# Minibinder variants against ribosomal protein uS7

The target was the bacterial small ribosomal subunit protein uS7.

Target sequence: MSTKGNVTVAIKSERIAKFANYIMKEGKKTLAMKILSNTFEAIKQKGHENPEEVFEKAFENVMPRIEVRPKRVGGSIYQVPQEVKPKRQFALAVRWILESARSKSGGEFSNFLAQELIEASQETGNAVKKKLETYKMAEANKAFARFANNR

Starting binder sequence: SEEIKEEIREAARKFKKVYTELMEDKREKLKELYAIGAKKVPKEIADTKRELREFQRLLPLMMRGFAKLLAEQ

Predicted starting complex, target first:
């Protein structure tokens, strides 16, 4: 248990550190870490005792396994379903979560980010909706890609 | 050959249905955002409009792609 728990914490810590890098602007790591700390504190203040668990559940729910990518066929651009590699799964989830929080006004960014992470951990919110939209597009384009790729 | 054409037609109908629903979802989200207030959520409105425009641009392109596939069968 402890050994597995230590490995799990290290893996979760690595994702949190990578997330901080996406928050960072102009190399301002100290500010990004402060934003992240404030975000986790806001999660606690909203009644969630373990913000790291909220974070991990949120990413589990948002990281997509499939997406659509543009492909040029016969002078036209089509949307083609494609499996998403693990590194990109994380990058897409980060993008959707941060875009949602950054799209809001009239408050602190840390609070918007905390709310998005909480909602995502509960299978709702803008980032989860974006993942679900992506899955709908992938499914709809699956049949077309079959016929287009036979060209 | 007629079975292949019908499969392409079905794929086109499913694609159109899904993307039409996605566009309607964006239109409904815009209504909700405007009810909150354009000055309170300006970025969300802009982002949602951009996503809607992308679907509006893409749908006819893909439907022409289906039509081309049918003509080639």
């Amino acid at each position: 248990m402890s050994t597995k728990g230590n490995v799990t914490v290290a893996i979760k810590s690595e994702r949190i550190a990578k997330f901080a890098n996406y928050i960072m602007k102009e190399g301002k790591k100290t500010l990004a870490m402060k934003i992240l700390s404030n975000t986790f504190e806001a999660i606690k203040q909203k009644g969630h005792e373990n913000p790291e668990e909220v974070f991990e559940k949120a990413f589990e729910n948002v990281m997509p396994r499939i997406e659509v990518r543009p492909k040029r066929v016969g002078g036209s651009i089509y949307q083609v379903p494609q499996e998403v590699k693990p590194k990109r799964q994380f990058a897409l989830a980060v993008r959707w979560i941060l875009e949602s929080a950054r799209s809001k006004s009239g408050g602190e960014f840390s609070n918007f980010l905390a709310q998005e992470l909480i909602e995502a951990s509960q299978e709702t919110g803008n980032a989860v909706k974006k993942k679900l939209e992506t899955y709908k597009m992938a499914e709809a384009n699956k049949a077309f890609a079959r016929f287009a790729n036979n060209r | 050959s007629e079975e292949i054409k019908e499969e392409i037609r079905e794929a086109a109908r499913k694609f159109k249905k899904v993307y039409t629903e996605l566009m309607e979802d964006k239109r409904e989200k815009l209504k909700e955002l405007y009810a909150i207030g354009a000055k309170k959520v300006p970025k969300e409105i802009a982002d949602t409009k951009r996503e809607l425009r992308e679907f509006q641009r893409l749908l006819p392109l893909m439907m022409r792609g289906f039509a081309k596939l049918l003509a080639e069968q």

All structures and binding outcomes described here were predicted by computation, and none was measured.

## Trial 1: Met62Asn

Met62Asn, in the binder's second helix, was expected to make little difference to binding. Methionine had rested against target Tyr78 and Phe144, whereas asparagine formed a hydrogen bond to target Asn141. The new polar contact may have roughly offset the lost packing. The starting design remained the best design so far.

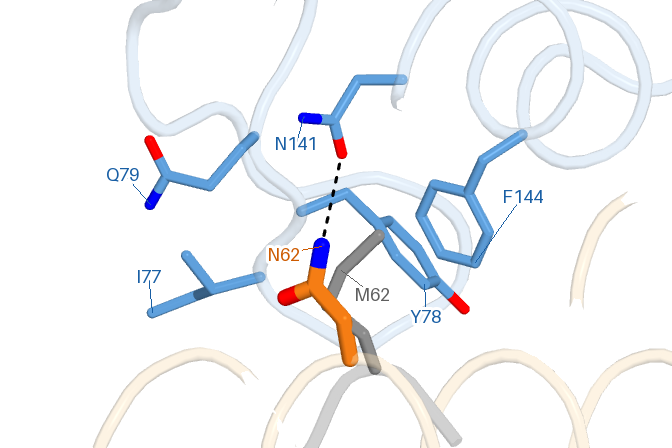
Met62Asn, with the old side chain in gray, the new one in orange, and target residues including Tyr78, Asn141 and Phe144 in blue. These views use one predicted model apiece and draw its polar contacts as dashes; the discussion ignores those that don't recur across predictions.

## Trial 2: Tyr19Leu

In the first helix, Tyr19Leu was expected to hurt and was dropped. Tyrosine had covered target Met137 and Ala140 and hydrogen-bonded to Asn141, while leucine only grazed Met137. Binder Phe55 also lost contact with that methionine, and binder Glu51 lost its salt bridge to target Lys130. Hydrophobicity alone apparently could not replace tyrosine's reach and hydroxyl group.

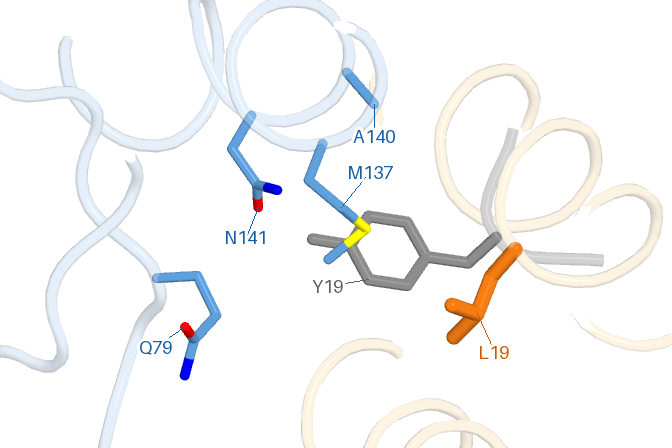
Tyr19Leu beside target Gln79, Met137, Ala140 and Asn141.

## Trial 3: Tyr19Met and Leu69Gln

Together, Tyr19Met and Leu69Gln were expected to hurt badly, so neither was kept. Methionine retained contact with target Met137 but not with Ala140 or Asn141. Near the end of the second helix, glutamine lay against target Tyr78, where leucine had met Phe144 and Phe147. Both substitutions gave up nonpolar contacts, and their shares of the damage could not be separated.

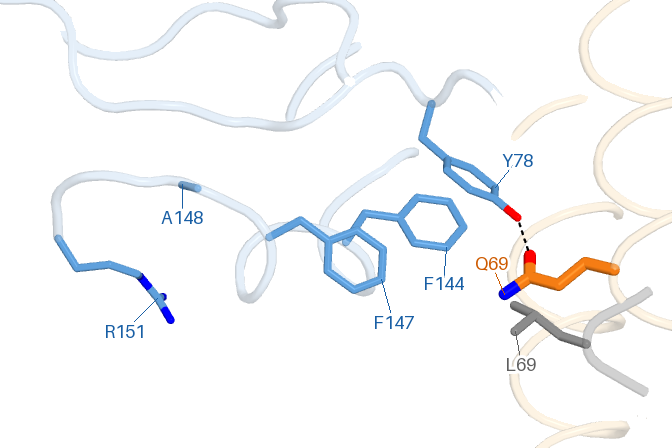
Leu69Gln among target residues including Tyr78, Phe144 and Phe147.

## Trial 4: Phe15Gln and Glu44His

Pairing Phe15Gln in the first helix with Glu44His in the second was expected to hurt. Glutamine exchanged the ring's packing against target Ala140 and Asn141 for a hydrogen bond to Asn141. Histidine lost glutamate's hydrogen bond to target Asn126, and binder Met62 parted from target Tyr78 and Phe144. Either substitution could have been responsible, and both were discarded.

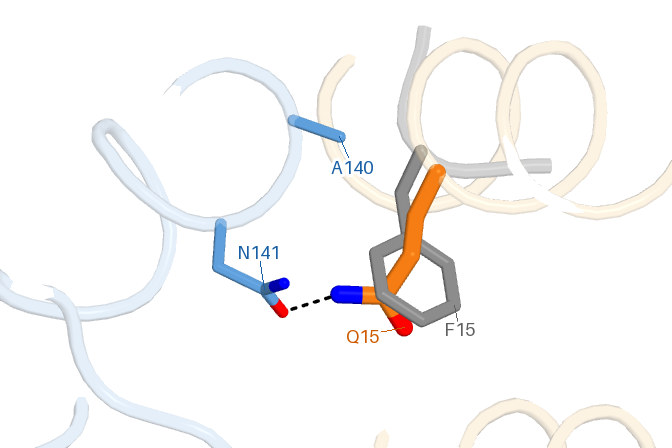
Phe15Gln next to target Ala140 and Asn141.

## Trial 5: Tyr19Ser

Tyr19Ser was expected to hurt severely. Serine made only faint contact with target Met137 and lost tyrosine's interactions with Ala140 and Asn141. It fared worse than leucine had, suggesting that this position needed bulk and that a hydroxyl on so short a side chain was of little use. Tyrosine stayed.

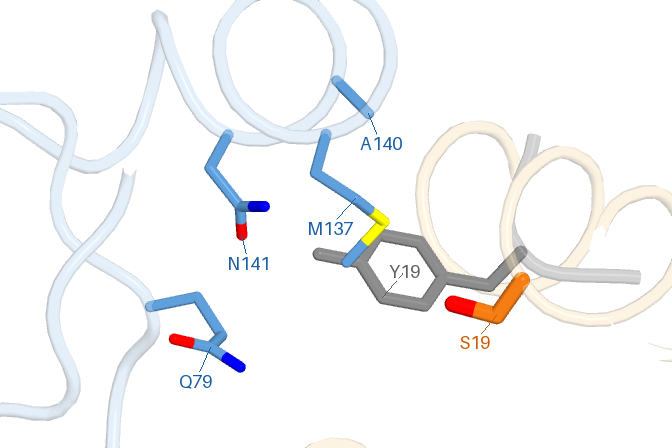
Tyr19Ser with target Gln79, Met137, Ala140 and Asn141.

## Trial 6: Phe66Ile

The second-helix substitution Phe66Ile was expected to help, and the variant became the best design so far. Both side chains contacted target Phe144, but the packing around that ring changed: binder Ala11 and Phe15 gained contact with it, while binder Met62 and Leu69 lost theirs. Binder Tyr19 also gained a hydrogen bond to target Gln79. The smaller, branched isoleucine may have let the first helix settle closer to the target.

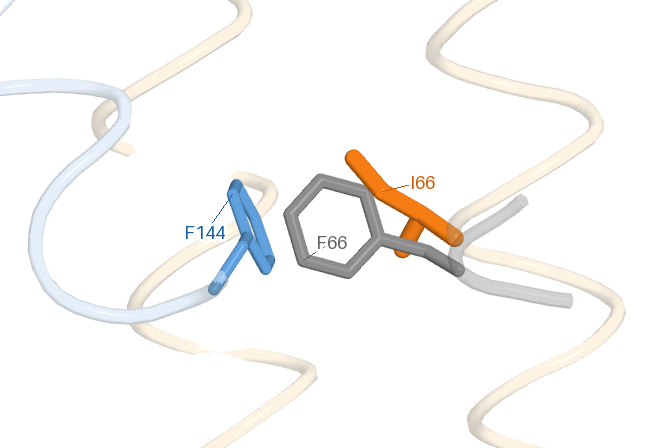
Phe66Ile alongside target Phe144.

## Trial 7: Lys40Gln

No appreciable change in binding was expected from Lys40Gln, in the loop between the binder's helices. A backbone hydrogen bond from this position to target Ser105 gave way to a glancing contact, which suggested that the bond contributed little. The substitution was not carried forward.

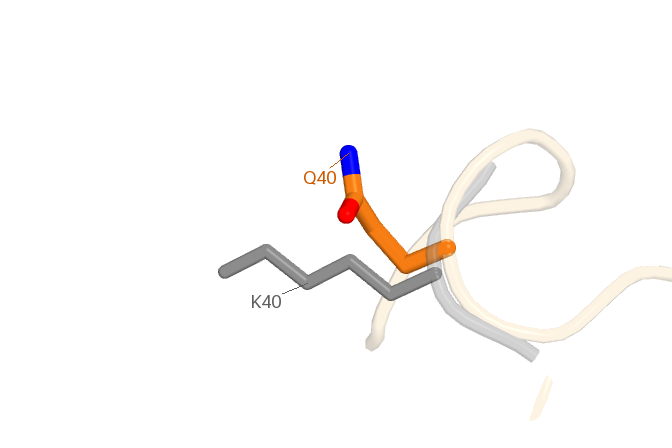
Lys40Gln, with no target residue near enough to be drawn.

## Trial 8: Asp25Gln

Asp25Gln was expected neither to help nor to hurt, and was left out. This first-helix aspartate had no stable partner on the target, and the longer, neutral glutamine merely brushed target Lys136. The position seemed peripheral enough to accept either.

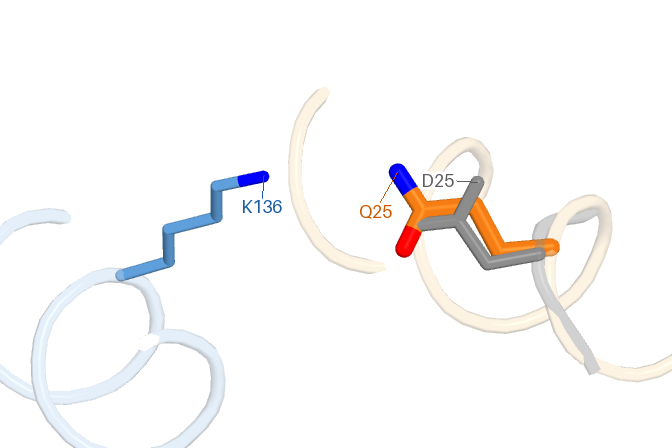
Asp25Gln near target Lys136.

## Trial 9: Lys29Phe

Further along the first helix, Lys29Phe was expected to hurt greatly. Lysine had only skimmed target Asn126, and phenylalanine made similarly slight contact with target Lys129, so the contacts did not explain the result. Lysine was retained.

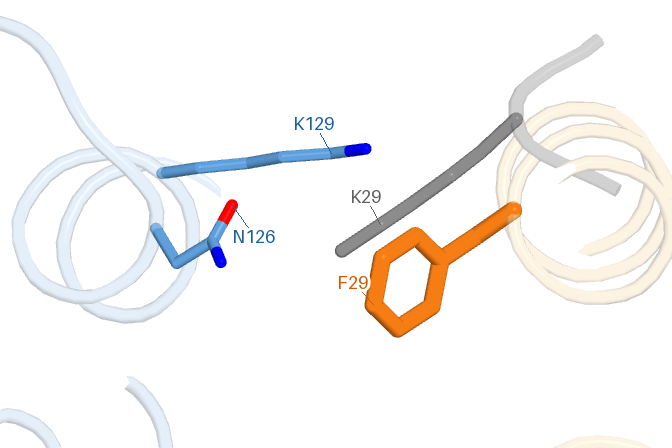
Lys29Phe with target Asn126 and Lys129.

## Trial 10: Leu22Lys

Leu22Lys was expected to hurt substantially and was rejected. From the first helix, leucine had nestled against target Glu133 and Met137. Lysine formed a salt bridge with Glu133 instead, while binder Lys40 and Lys43 lost their respective contacts with target Ser105 and Ser103. The charge pair probably could not repay the lost packing and the cost of drawing a charged group out of water.

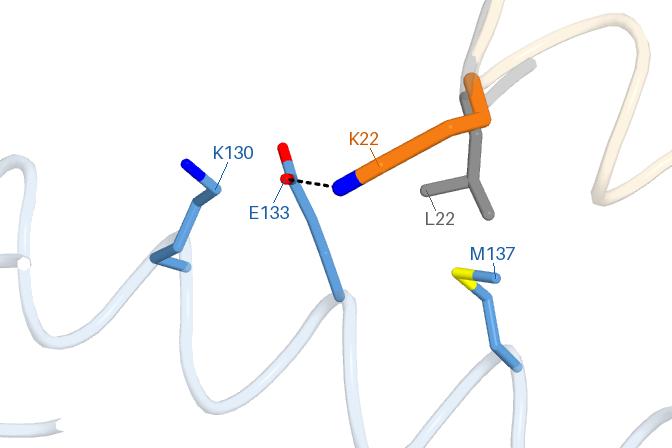
Leu22Lys with target Lys130, Glu133 and Met137, the old binder superimposed on the new pose.

## Trial 11: Lys40Thr

With Lys40Thr, binding was expected to stay about the same. As with glutamine, the loop's backbone hydrogen bond to target Ser105 faded to a light touch. Binder Glu72 also lost its salt bridge to target Arg151, so neither interaction appeared essential. The best design so far was unchanged.

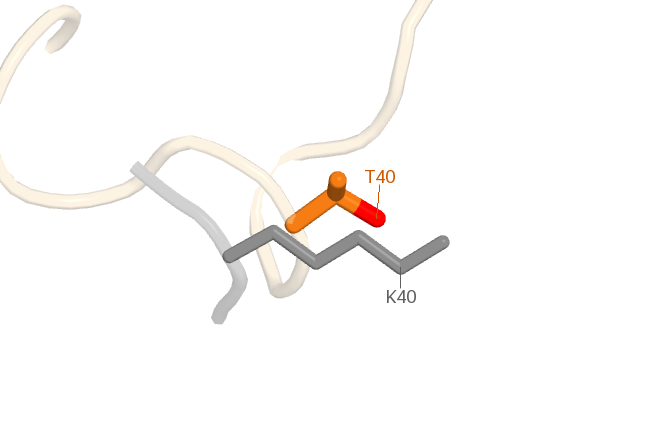
Lys40Thr, with no target residue within drawing distance.

## Trial 12: Glu72Asp

Glu72Asp, at the end of the second helix, was expected to be neutral and was not adopted. Aspartate preserved the negative charge but, being shorter, no longer paired with target Arg151. An ion pair at the edge of an interface competes with water, which may be why its loss mattered little.

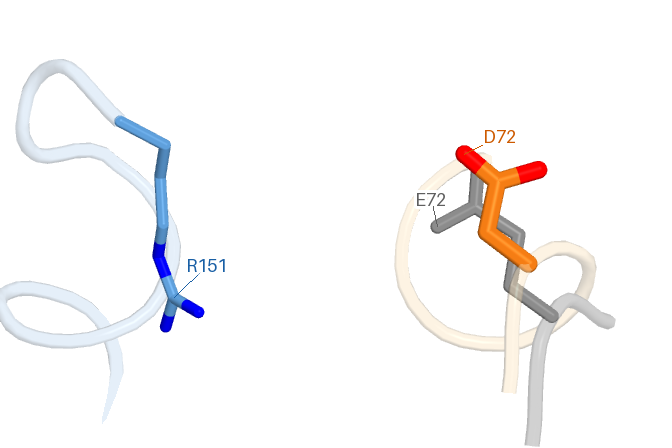
Glu72Asp and target Arg151.

## Trial 13: Asp47Leu and Leu58Arg

Little net effect was expected from Asp47Leu and Leu58Arg, both in the second helix. Aspartate had lightly touched target Ser103, and the new leucine grazed both that residue and target Glu99. Arginine maintained position 58's contact with target Gln79. Binder Arg50 gained a salt bridge to target Glu99, perhaps balancing the hydrogen bonds lost by binder Tyr19 and Lys40. The pair was set aside.

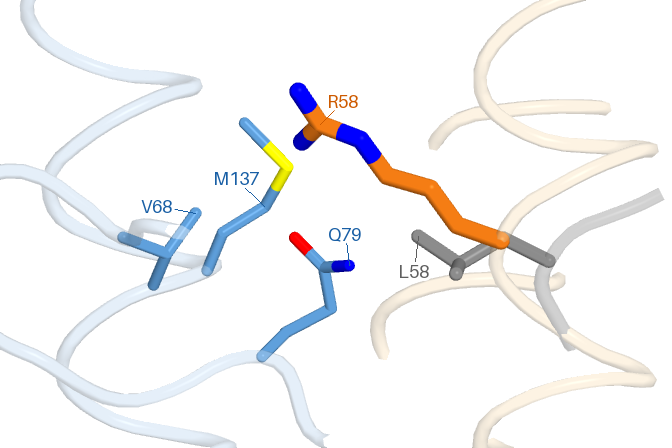
Leu58Arg with target Val68, Gln79 and Met137.

## Trial 14: Leu58Asn

Leu58Asn was expected to leave binding much as it was. Leucine had leaned against target Gln79, whereas asparagine found no lasting contact, implying that this packing was dispensable. The best design so far still differed from the start only by Phe66Ile.

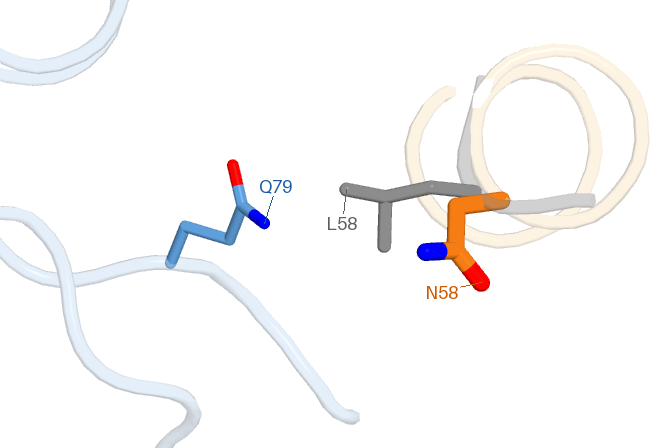
Leu58Asn beside target Gln79.

## Trial 15: Phe15Asn and Asp47Leu

The combination of Phe15Asn and Asp47Leu was expected to help, and both entered the best design so far. Phenylalanine had lain against target Asn141 and Phe144. Asparagine sat against target Ala140 and hydrogen-bonded to its backbone and to Asn141, a role suited to an amide that can both donate and accept. Leucine made firm contact with target Glu99, where aspartate had only brushed Ser103.

These gains apparently outweighed the loss of contacts from binder Ile4 and Ile8 to target Phe147, and from binder Glu7 to target Arg146. Neither substitution was tried alone, so neither could take the credit.

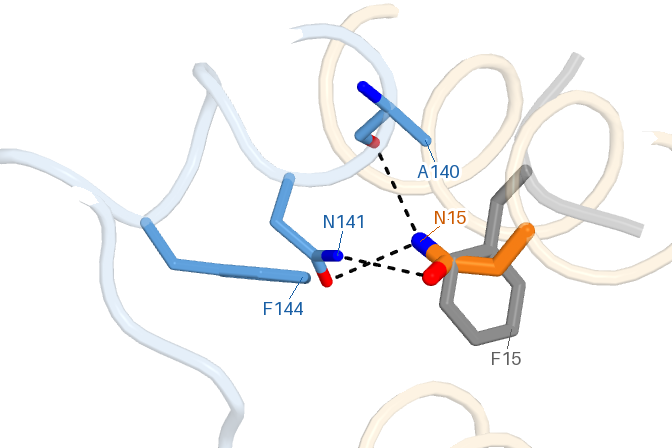
Phe15Asn with target Ala140, Asn141 and Phe144.

## Trial 16: Met62Asn

On this background, Met62Asn was expected to help and was kept. Methionine had been touching target Gln79, while asparagine hydrogen-bonded to target Asn141 and fitted against Phe144. Binder Ile4 and Ile8 regained target Phe147, and binder Glu7 recovered its salt bridge to target Arg146, although binder Ala11 and Lys14 lost some packing.

The same substitution had been neutral in trial 1, where it removed contacts with target Tyr78 and Phe144. Here methionine no longer made those contacts, so there was probably less to lose.

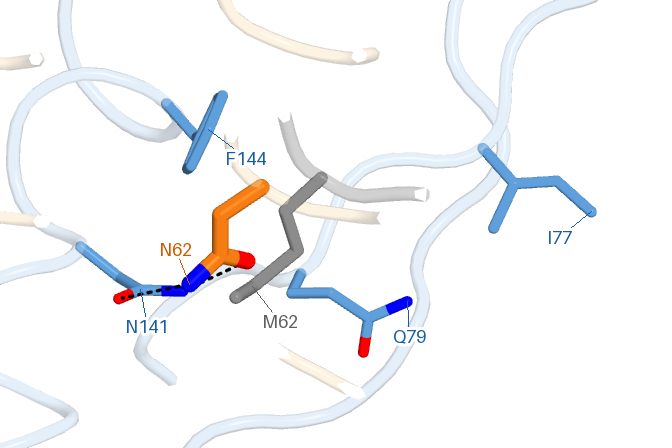
Met62Asn with target Ile77, Gln79, Asn141 and Phe144.

## The best design overall

The best design came from trial 16 and carried Phe15Asn, Asp47Leu, Met62Asn and Phe66Ile. It was predicted to bind far better than the starting design, and its interface was modelled with confidence.

Final binder sequence: SEEIKEEIREAARKNKKVYTELMEDKREKLKELYAIGAKKVPKEIALTKRELREFQRLLPLNMRGIAKLLAEQ

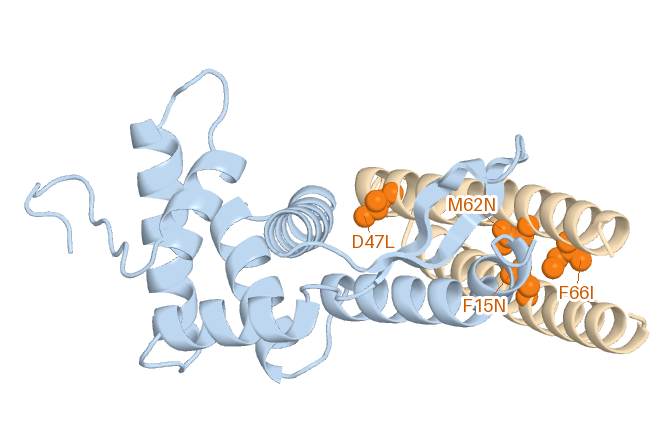
The whole final complex, with the target in pale blue, the binder in pale orange and the side chains that differ from the start as orange spheres.

## What this target wanted from a binder

The predictions favored close packing along the target helix from Glu133 to Phe147, with hydrogen bonds centered on target Asn141. Binder position 19 did best with tyrosine, which combined bulk with a hydrogen bond, and position 22 with nonpolar leucine. Isoleucine was preferred to phenylalanine at position 66, beside target Phe144. Asparagines at binder positions 15 and 62 both reached target Asn141, but context mattered: the first was tried only with leucine at 47, and the second was favored only after the other retained substitutions. In the final model, binder Ile4, Ile8 and Leu69 supplied hydrophobic cover for target Phe147, as binder Phe55 did for target Met137.

The predictions disfavored smaller side chains at binder position 19, lysine at 22 and, for unclear reasons, phenylalanine at 29. Glutamine at 15 or 69 and histidine at 44 appeared only in unfavorable pairs, leaving their individual effects uncertain. Binder positions 25, 40, 58 and 72 tolerated the substitutions tried, with no predicted gain.